# A nanobody against a MerR family regulator

The target was a MerR family transcriptional regulator from Actinomycetes, possibly a single domain of the full protein.

Target sequence: MLIGELSTQTGASVRSLRHYEKNGLLVAERGANGYRHFPESAVETVARIQVLLGAGLSVATIRQVLPCTIDATPRIVPCAQLSATLRRELDRLELQAAYLDRARFLISTMLAA

Starting nanobody: QVQLVESGGGLVQAGGSLRLSCAASGRTLSNYLVAWFRQAPGKEREFVAAVLLQGGRIYADSVKGRFTISRDNAKNTVFLQMNSLKPEDTAVYYCAAVLLFGSLSSSEEYDYWGQGTQVTVSS

Predicted complex (target, then binder):
């Protein structure tokens, strides 16, 4: 499929899809017409990238860990590198959650006064 | 843990319409891949439609142009609008969700399932 069709099917912008290709997350082949063509599996690849971005991972980090997701079973399965990266992100998110909970508590207390 | 409850099934004449709802509780659906599957008696459960995290919508060929999947994050609900219904659409329809997946259309990939809602299309 062409990049426009992939964009429509995944909800990702064409600019985002080009960014993923530039960073090696998404691979196109030149078709008989000379244009880039993406396999049908590209839809699932983009959907996986969207999940990892939603977890707070950068495109650069996703590039580092994507090989263990490609070689895994039908699911994203943690390899050692992915597990270490996810632990660091979880720790960061837990600190942010604690900060936000404290802020919410303080504001709620001020409003109750 | 997410809990899914389907509703909106029933009996309808061919050419008619139904809107199925999949309401979630426990966790928000906004971070999940959500799909509808259906199963007719004696047949394998088959993929119908999925809604992706960034709003992409994927349909089985048999329902393209007739069915529309949508997500309302404020209501924590996914919908399946079914138009131009045919007798072959008769099945139990299931809502399913997964956070980490390998294949969109494989029912084995989905961790959470509703109990299903019956759709019967009479000729």
């Amino acid at each position: 499929m062409l990049i426009g069709e992939l964009s429509t099917q995944t909800g990702a912008s064409v600019r985002s899809l080009r960014h993923y290709e530039k960073n090696g997350l998404l691979v196109a082949e030149r078709g008989a017409n000379g244009y880039r063509h993406f396999p049908e599996s590209a839809v699932e690849t983009v959907a996986r990238i969207q999940v990892l971005l939603g977890a707070g991972l950068s495109v650069a980090t996703i590039r580092q860990v994507l090989p263990c997701t490609i070689d895994a079973t039908p699911r994203i399965v943690p390899c050692a590198q992915l597990s270490a990266t996810l632990r660091r992100e979880l720790d960061r998110l837990e600190l942010q959650a604690a900060y936000l909970d404290r802020a919410r508590f303080l504001i709620s207390t001020m409003l109750a006064a | 843990q997410v809990q899914l409850v389907e509703s909106g099934g029933g009996l309808v004449q061919a050419g008619g319409s139904l809107r199925l709802s999949c309401a979630a509780s426990g966790r928000t659906l906004s971070n999940y891949l959500v799909a509808w599957f259906r199963q007719a008696p004696g047949k394998e459960r088959e993929f119908v439609a999925a809604v992706l995290l960034q709003g992409g919508r994927i349909y089985a060929d048999s329902v393209k142009g007739r069915f529309t999947i949508s997500r309302d994050n404020a209501k924590n609900t996914v919908f399946l609008q079914m138009n131009s219904l045919k007798p072959e659409d008769t099945a139990v329809y299931y809502c399913a969700a997964v956070l980490l997946f390998g294949s969109l259309s494989s029912s084995e990939e989905y961790d959470y399932w509703g109990q299903g809602t019956q759709v019967t299309v009479s000729s």

The site was mainly helical, taking in the target's Gln9 and Thr10, a stretch from Val43 to Val51, and a loop around Arg75. The nanobody, numbered sequentially rather than by an antibody scheme, met it with CDR2 and CDR3. All structures and binding effects described here were computed, not measured.

## Trial 1: p.Leu53Val and p.Gly56Pro

Predicted affinity fell with this CDR2 pair, and no reliable pose emerged. Binder Leu53 had rested on the target's Gln50 and Val51, while Gly56 had hydrogen-bonded to Thr10, backbone to backbone. Valine has less reach and proline lacks an amide hydrogen, so either could be responsible.

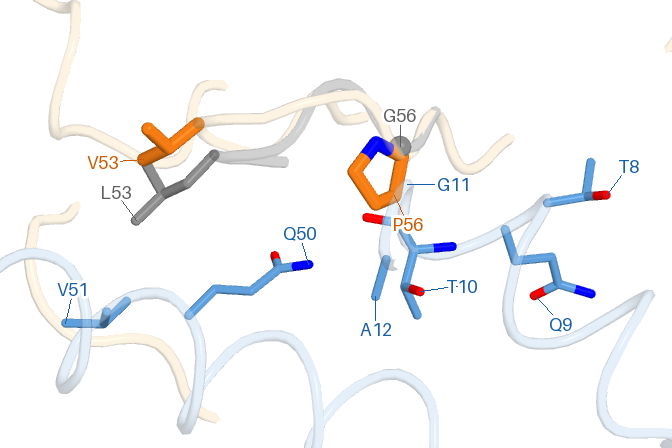
Overlaid on the earlier pose, p.Leu53Val and p.Gly56Pro appear near target Thr10, Gln50 and Val51, with old side chains gray, new ones orange and target residues blue. Here and below, any dashes link polar atoms that lie close in one sampled model; the description keeps to bonds found in a majority of the models.

## Trial 2: p.Leu104Ala and p.Tyr110Asp

The modelled interaction got weaker, leaving the pose uncertain. In CDR3, Leu104 had met target Glu44 through both packing and a backbone hydrogen bond, whereas Tyr110 only brushed Arg75. Alanine probably sacrificed that packing, though the aspartate may share the blame.

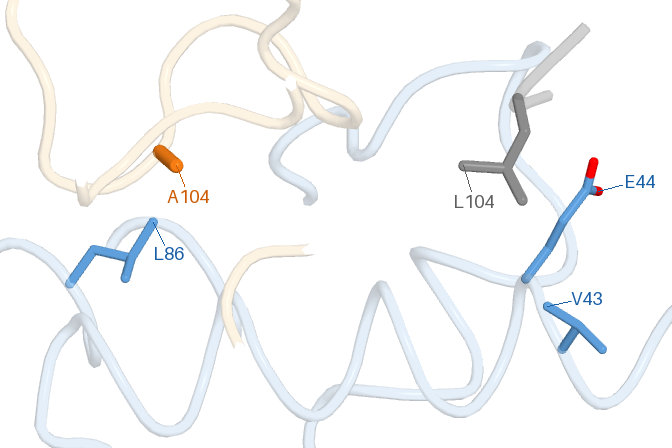
The p.Leu104Ala change is overlaid on the earlier pose near target Val43 and Glu44.

## Trial 3: p.Leu52Glu and p.Gly102Phe

These changes were predicted to be harmful, and no dependable pose was found. Binder Leu52 had lain against target Thr10 and Ala47, where a carboxylate would find little compensation for losing water. Phenylalanine also added bulk where Gly102 had made backbone hydrogen bonds to Arg48 and Pro74.

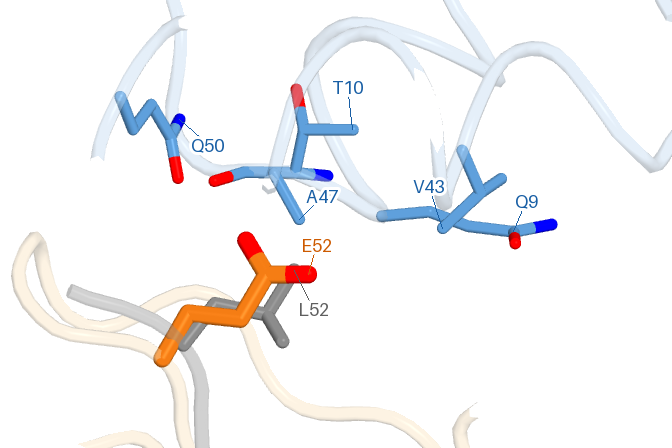
The p.Leu52Glu change is overlaid on the earlier pose near target Thr10 and Ala47.

## Trial 4: p.Gly56Leu and p.Phe101Tyr

Computed binding went down, and the nanobody could not be placed reliably. Leucine may have crowded the binder's backbone bond to target Thr10, while tyrosine added a hydroxyl to a ring that had rested on Ala47 and Arg48.

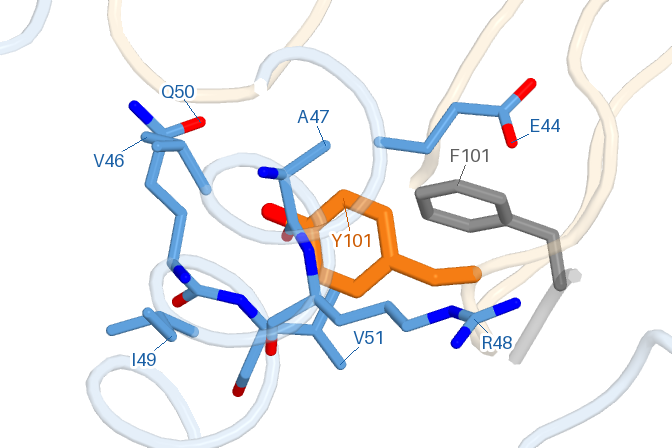
The p.Phe101Tyr change is overlaid on the earlier pose near target Ala47 and Arg48.

## Trial 5: p.Gly102His and p.Glu109Gly

Predicted affinity rose, making this variant the running best. Binder His102 kept glycine's backbone bonds to target Arg48 and Pro74, added a hydrogen bond to the Thr73 backbone, and nestled against Thr73 and Pro74. Gly109 gave up most of glutamate's contact with Pro74. Elsewhere, Phe101 gained packing on Val51 and Leu52 lost it on Ala47. Histidine's reach into the loop may have helped, but neither change was tested alone.

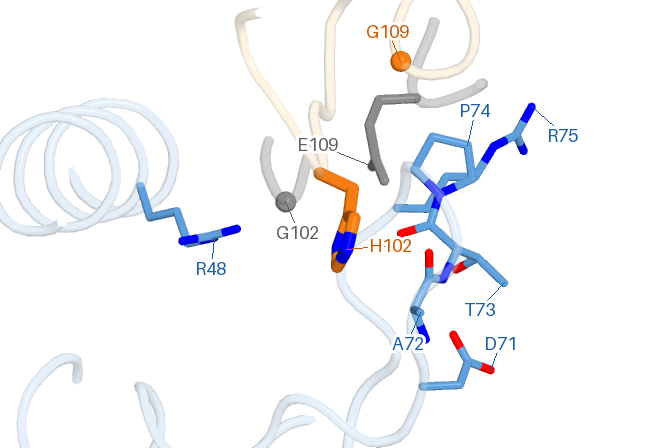
The p.Gly102His and p.Glu109Gly changes appear with target Arg48, Thr73 and Pro74.

## Trial 6: p.Leu52Asn

Predicted affinity was much lower, with no credible pose. Binder Leu52 had been packing against target Thr10. Since asparagine is similar in size but polar, this single change suggested a need for a nonpolar side chain.

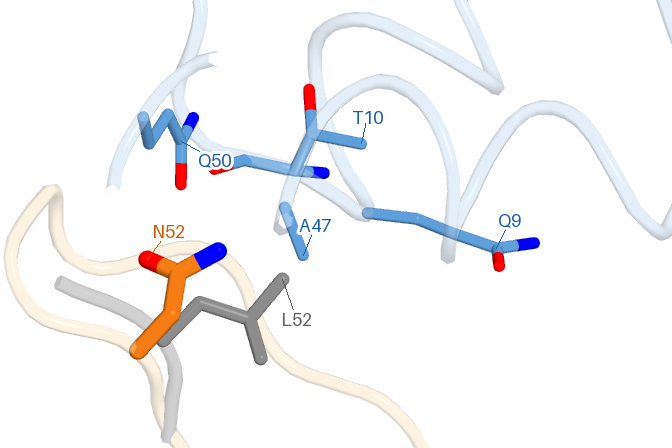
The p.Leu52Asn change is overlaid on the earlier pose near target Thr10 and Ala47.

## Trial 7: p.Arg57Lys and p.Phe101Tyr

Together these weakened the modelled interaction. Binder Lys57 preserved arginine's backbone bond to target Gln9. Tyr101 stayed on Ala47 and Val51 but traded packing on Arg48 for a hydrogen bond to its backbone, possibly a poor exchange.

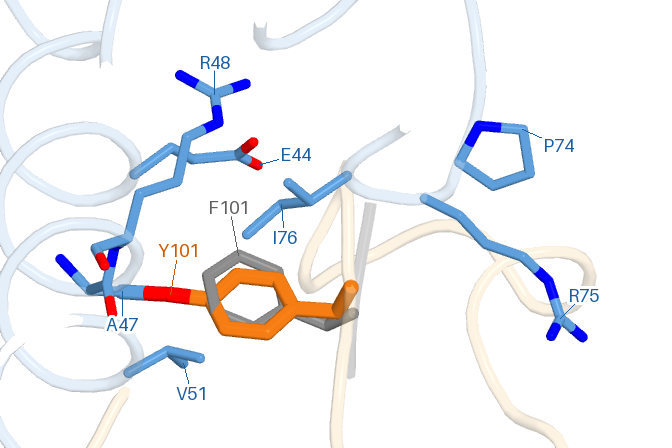
The p.Phe101Tyr change appears with target Ala47, Arg48 and Val51.

## Trial 8: p.Gln54Asn and p.Glu108Leu

Computed binding went down sharply, and the pose became unreliable. Binder Gln54 had both hydrogen-bonded to and leaned on target Gln50, while Glu108 merely grazed Pro74. Asparagine, one carbon shorter, may have fallen short of its partner, although the changes were not separated.

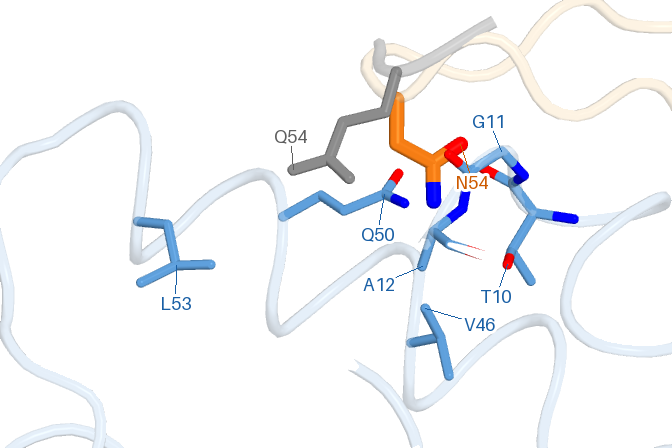
The p.Gln54Asn change is overlaid on the earlier pose near target Gln50.

## Trial 9: p.Gly56Ala and p.Phe101Leu

This pair was predicted to be very harmful and gave no trustworthy pose. Even a methyl group at binder position 56 might disturb the backbone bond to target Thr10. Leucine, meanwhile, lacked the flat ring that had covered Ala47, Arg48 and Val51.

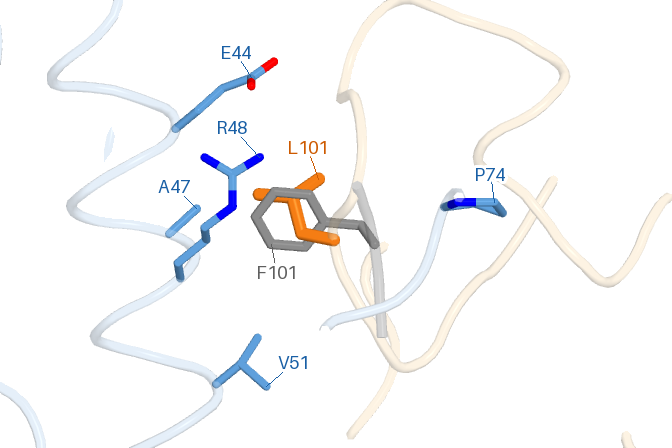
The p.Phe101Leu change is overlaid on the earlier pose near target Ala47, Arg48 and Val51.

## Trial 10: p.Leu33Ile

Predicted affinity was higher, and this CDR1 change was carried forward. Like leucine, binder Ile33 only skimmed target Val51. However, Leu53 now packed on Gln50 and Phe101 on Glu44, suggesting that the altered branching helped indirectly by settling neighbouring loops.

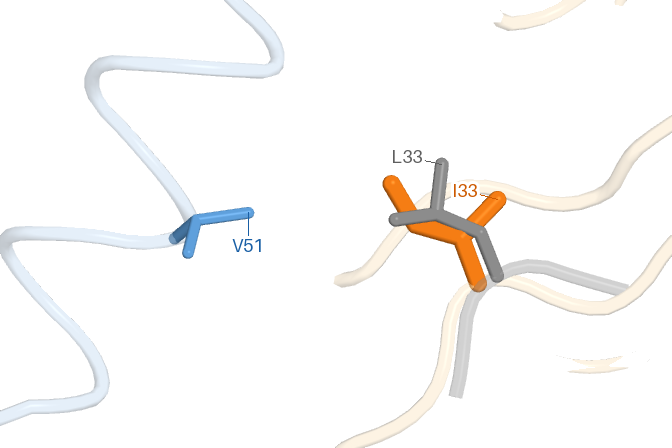
The p.Leu33Ile change appears with target Val51.

## Trial 11: p.Leu52Asp and p.Ile58Asp

The modelled interaction got far weaker, with no settled pose. Binder Leu52 had lightly touched target Gln9, Thr10, Ala47 and Gln50, and Ile58 had rested on Gln9 and Val43. Two carboxylates probably suited these uncharged surfaces poorly.

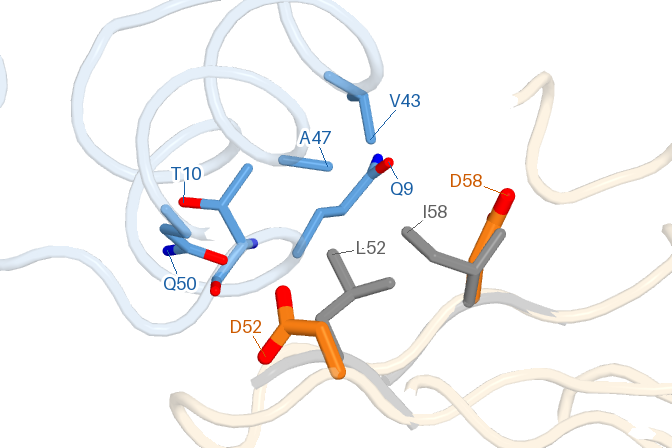
The p.Leu52Asp and p.Ile58Asp changes are overlaid on the earlier pose near target Gln9, Thr10, Val43 and Ala47.

## Trial 12: p.Arg57Tyr and p.Phe101Leu

Predicted affinity fell steeply. Binder Tyr57 retained the backbone bond to target Gln9. Where Phe101 had packed on Glu44, Ala47, Arg48 and Val51, leucine made only glancing contacts, and Leu53 lost its packing on Gln50. The missing ring was the likelier cause.

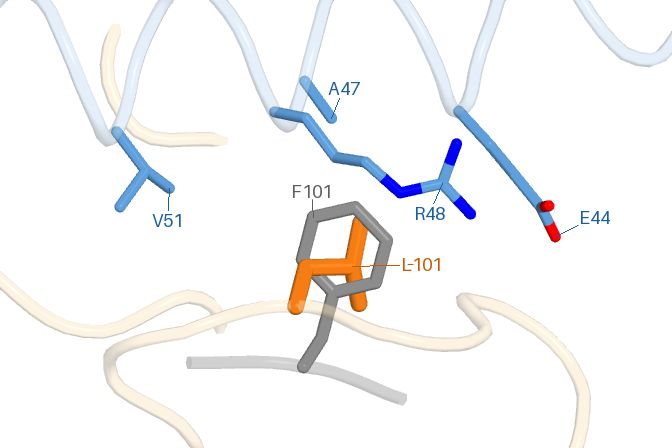
The p.Phe101Leu change appears with target Glu44, Ala47, Arg48 and Val51.

## Trial 13: p.Asn31Asp

This change was predicted to be harmless but no help, and was not kept. Neither residue at this CDR1 position made lasting contact with the target.

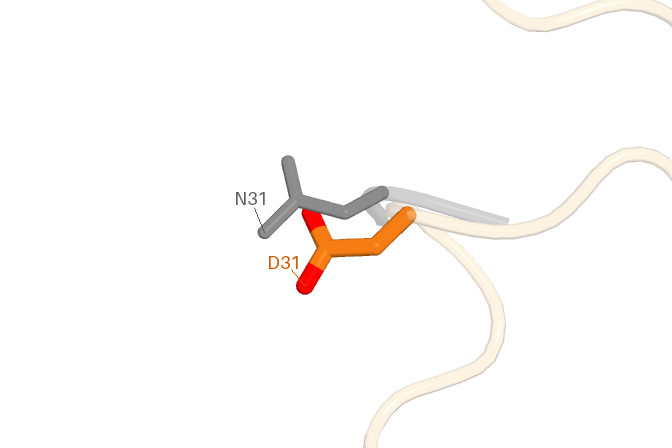
The p.Asn31Asp change is shown with no target residue close enough to draw.

## Trial 14: p.Leu29Val and p.Asn31Asp

Computed binding went up, and both changes joined the running best. Neither CDR1 position touched the target steadily, before or after, but binder Leu99 replaced Phe101 in packing on target Val51. Because Asp31 alone had been neutral, Val29 probably mattered, by itself or with the aspartate. The contacts did not reveal how.

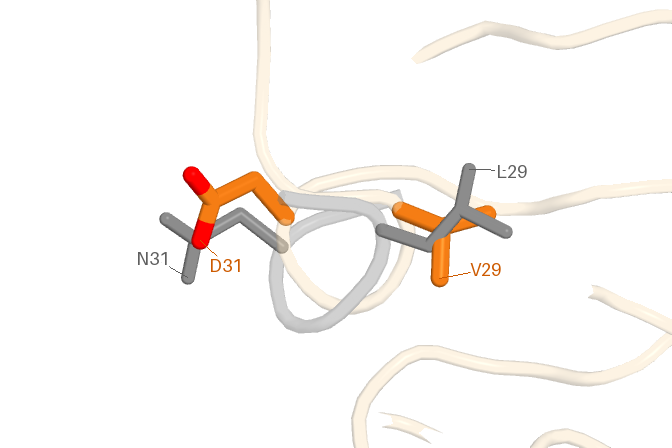
The p.Leu29Val and p.Asn31Asp changes are shown with no target residue close enough to draw.

## Trial 15: p.Leu100Phe and p.Ser103Thr

Predicted affinity was essentially unchanged, so the running best stood. Binder Phe100 packed on target Val51 and Ile76, where leucine had only grazed Val51, and Thr103, like serine, just brushed Glu44. The extra nonpolar contact brought no evident net gain.

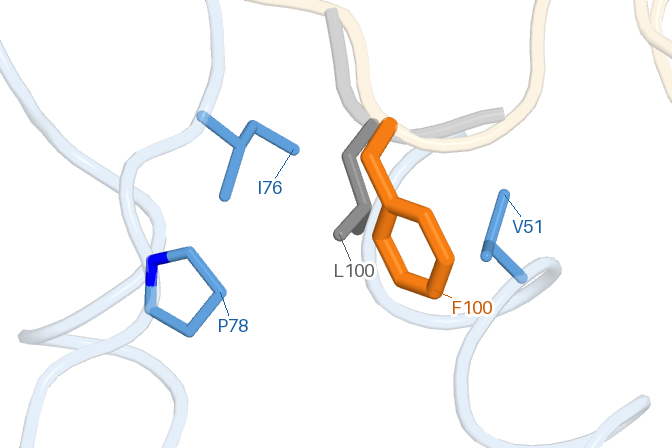
The p.Leu100Phe change appears with target Val51, Ile76 and Pro78.

## Trial 16: p.Leu53Ile and p.Gly56Ser

A large drop in predicted affinity followed, and the pose was left in doubt. Isoleucine's earlier branch may have spoiled the binder's fit on target Gln50 and Val51. Serine may have strained the backbone beside Thr10, since glycine adopts conformations that other residues resist.

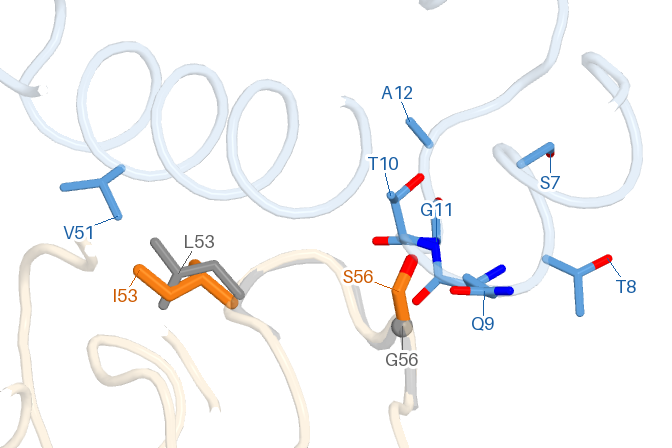
The p.Leu53Ile and p.Gly56Ser changes are overlaid on the earlier pose near target Thr10 and Val51.

## Trial 17: p.Leu52Tyr and p.Ser103Gly

Computed binding went far down, without a convincing pose. Binder Leu52 had fitted against target Thr10 and Ala47, where tyrosine may have been too bulky or too polar. Ser103 had scarcely met Glu44, though glycine could have loosened CDR3.

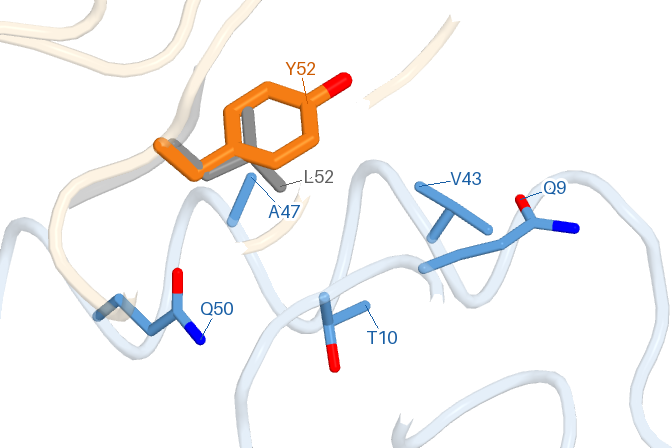
The p.Leu52Tyr change is overlaid on the earlier pose near target Thr10 and Ala47.

## Trial 18: p.Phe101Tyr

Alone, this change was predicted to be strongly harmful. Binder Tyr101 kept target Ala47, reached Val51 and hydrogen-bonded to the Arg48 backbone, but no longer packed on Glu44 or Arg48. His102 gained packing on Arg75, while Leu53 lost it on Gln50 and Leu99 on Val51. Accommodating the hydroxyl apparently cost more than its bond repaid.

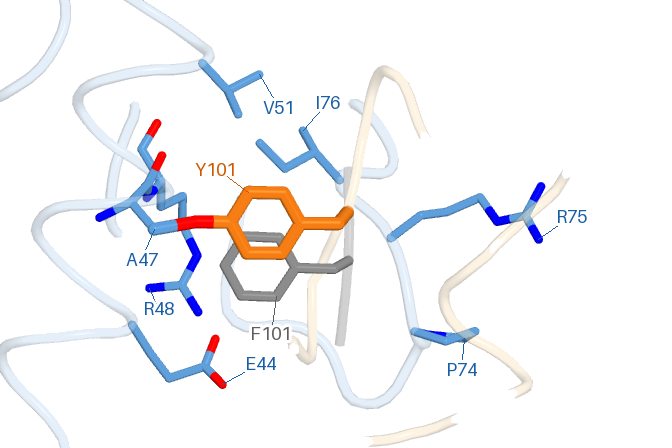
The p.Phe101Tyr change appears with target Glu44, Ala47, Arg48 and Val51.

## Trial 19: p.His102Val

Computed binding held about level, and histidine was retained. In the running best, binder His102's only firm contact was now its backbone bond to target Arg48. Valine preserved that bond and packed on Pro74, suggesting that the imidazole was dispensable.

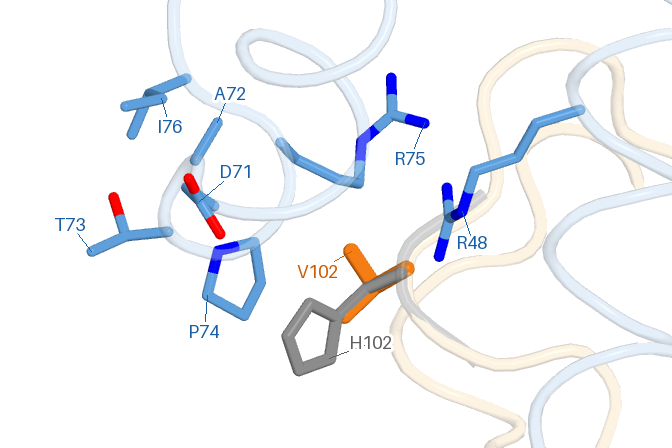
The p.His102Val change appears with target Arg48 and Pro74.

## The resulting design

The overall best came from trial 14 and carried p.Leu29Val, p.Asn31Asp, p.Leu33Ile, p.Gly102His and p.Glu109Gly. Its predicted affinity was far higher than the starting nanobody's, with moderate confidence in the modelled interface.

Final sequence: QVQLVESGGGLVQAGGSLRLSCAASGRTVSDYIVAWFRQAPGKEREFVAAVLLQGGRIYADSVKGRFTISRDNAKNTVFLQMNSLKPEDTAVYYCAAVLLFHSLSSSEGYDYWGQGTQVTVSS

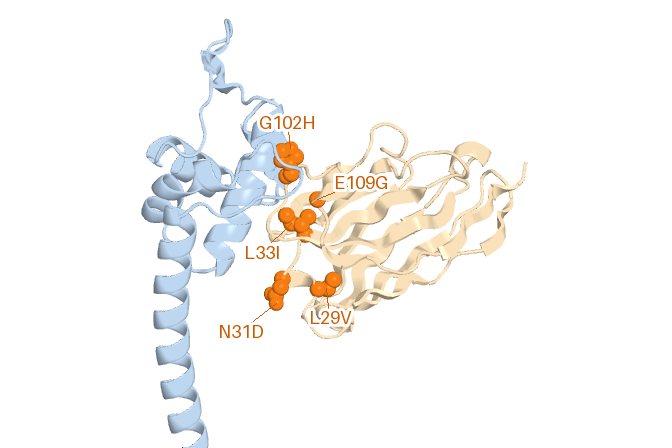
The whole final complex shows the target in pale blue, the binder in pale orange and the changed side chains as orange spheres.

## What this target wants from a binder

In CDR2, the predictions favored leucines at binder position 52, against target Thr10 and Ala47, and at 53, against Gln50 and Val51. They also favored Gln54 for hydrogen bonding to Gln50, and glycine at 56, which with residue 57 paired backbones with Thr10 and Gln9. Evidence for positions 53, 54 and 56 came only from paired changes.

In CDR3, they favored Phe101 across target Glu44, Ala47 and Arg48, with Leu99 on Val51 and Leu104 on Glu44. Position 102 supplied a backbone bond to Arg48 and accepted histidine or valine. Modest aliphatic changes in CDR1 appeared to help indirectly.

The predictions argued against polar or charged residues at binder position 52, a side chain at 56, and tyrosine or leucine at 101. Preserving close packing and backbone hydrogen bonds seemed to matter more than adding contacts.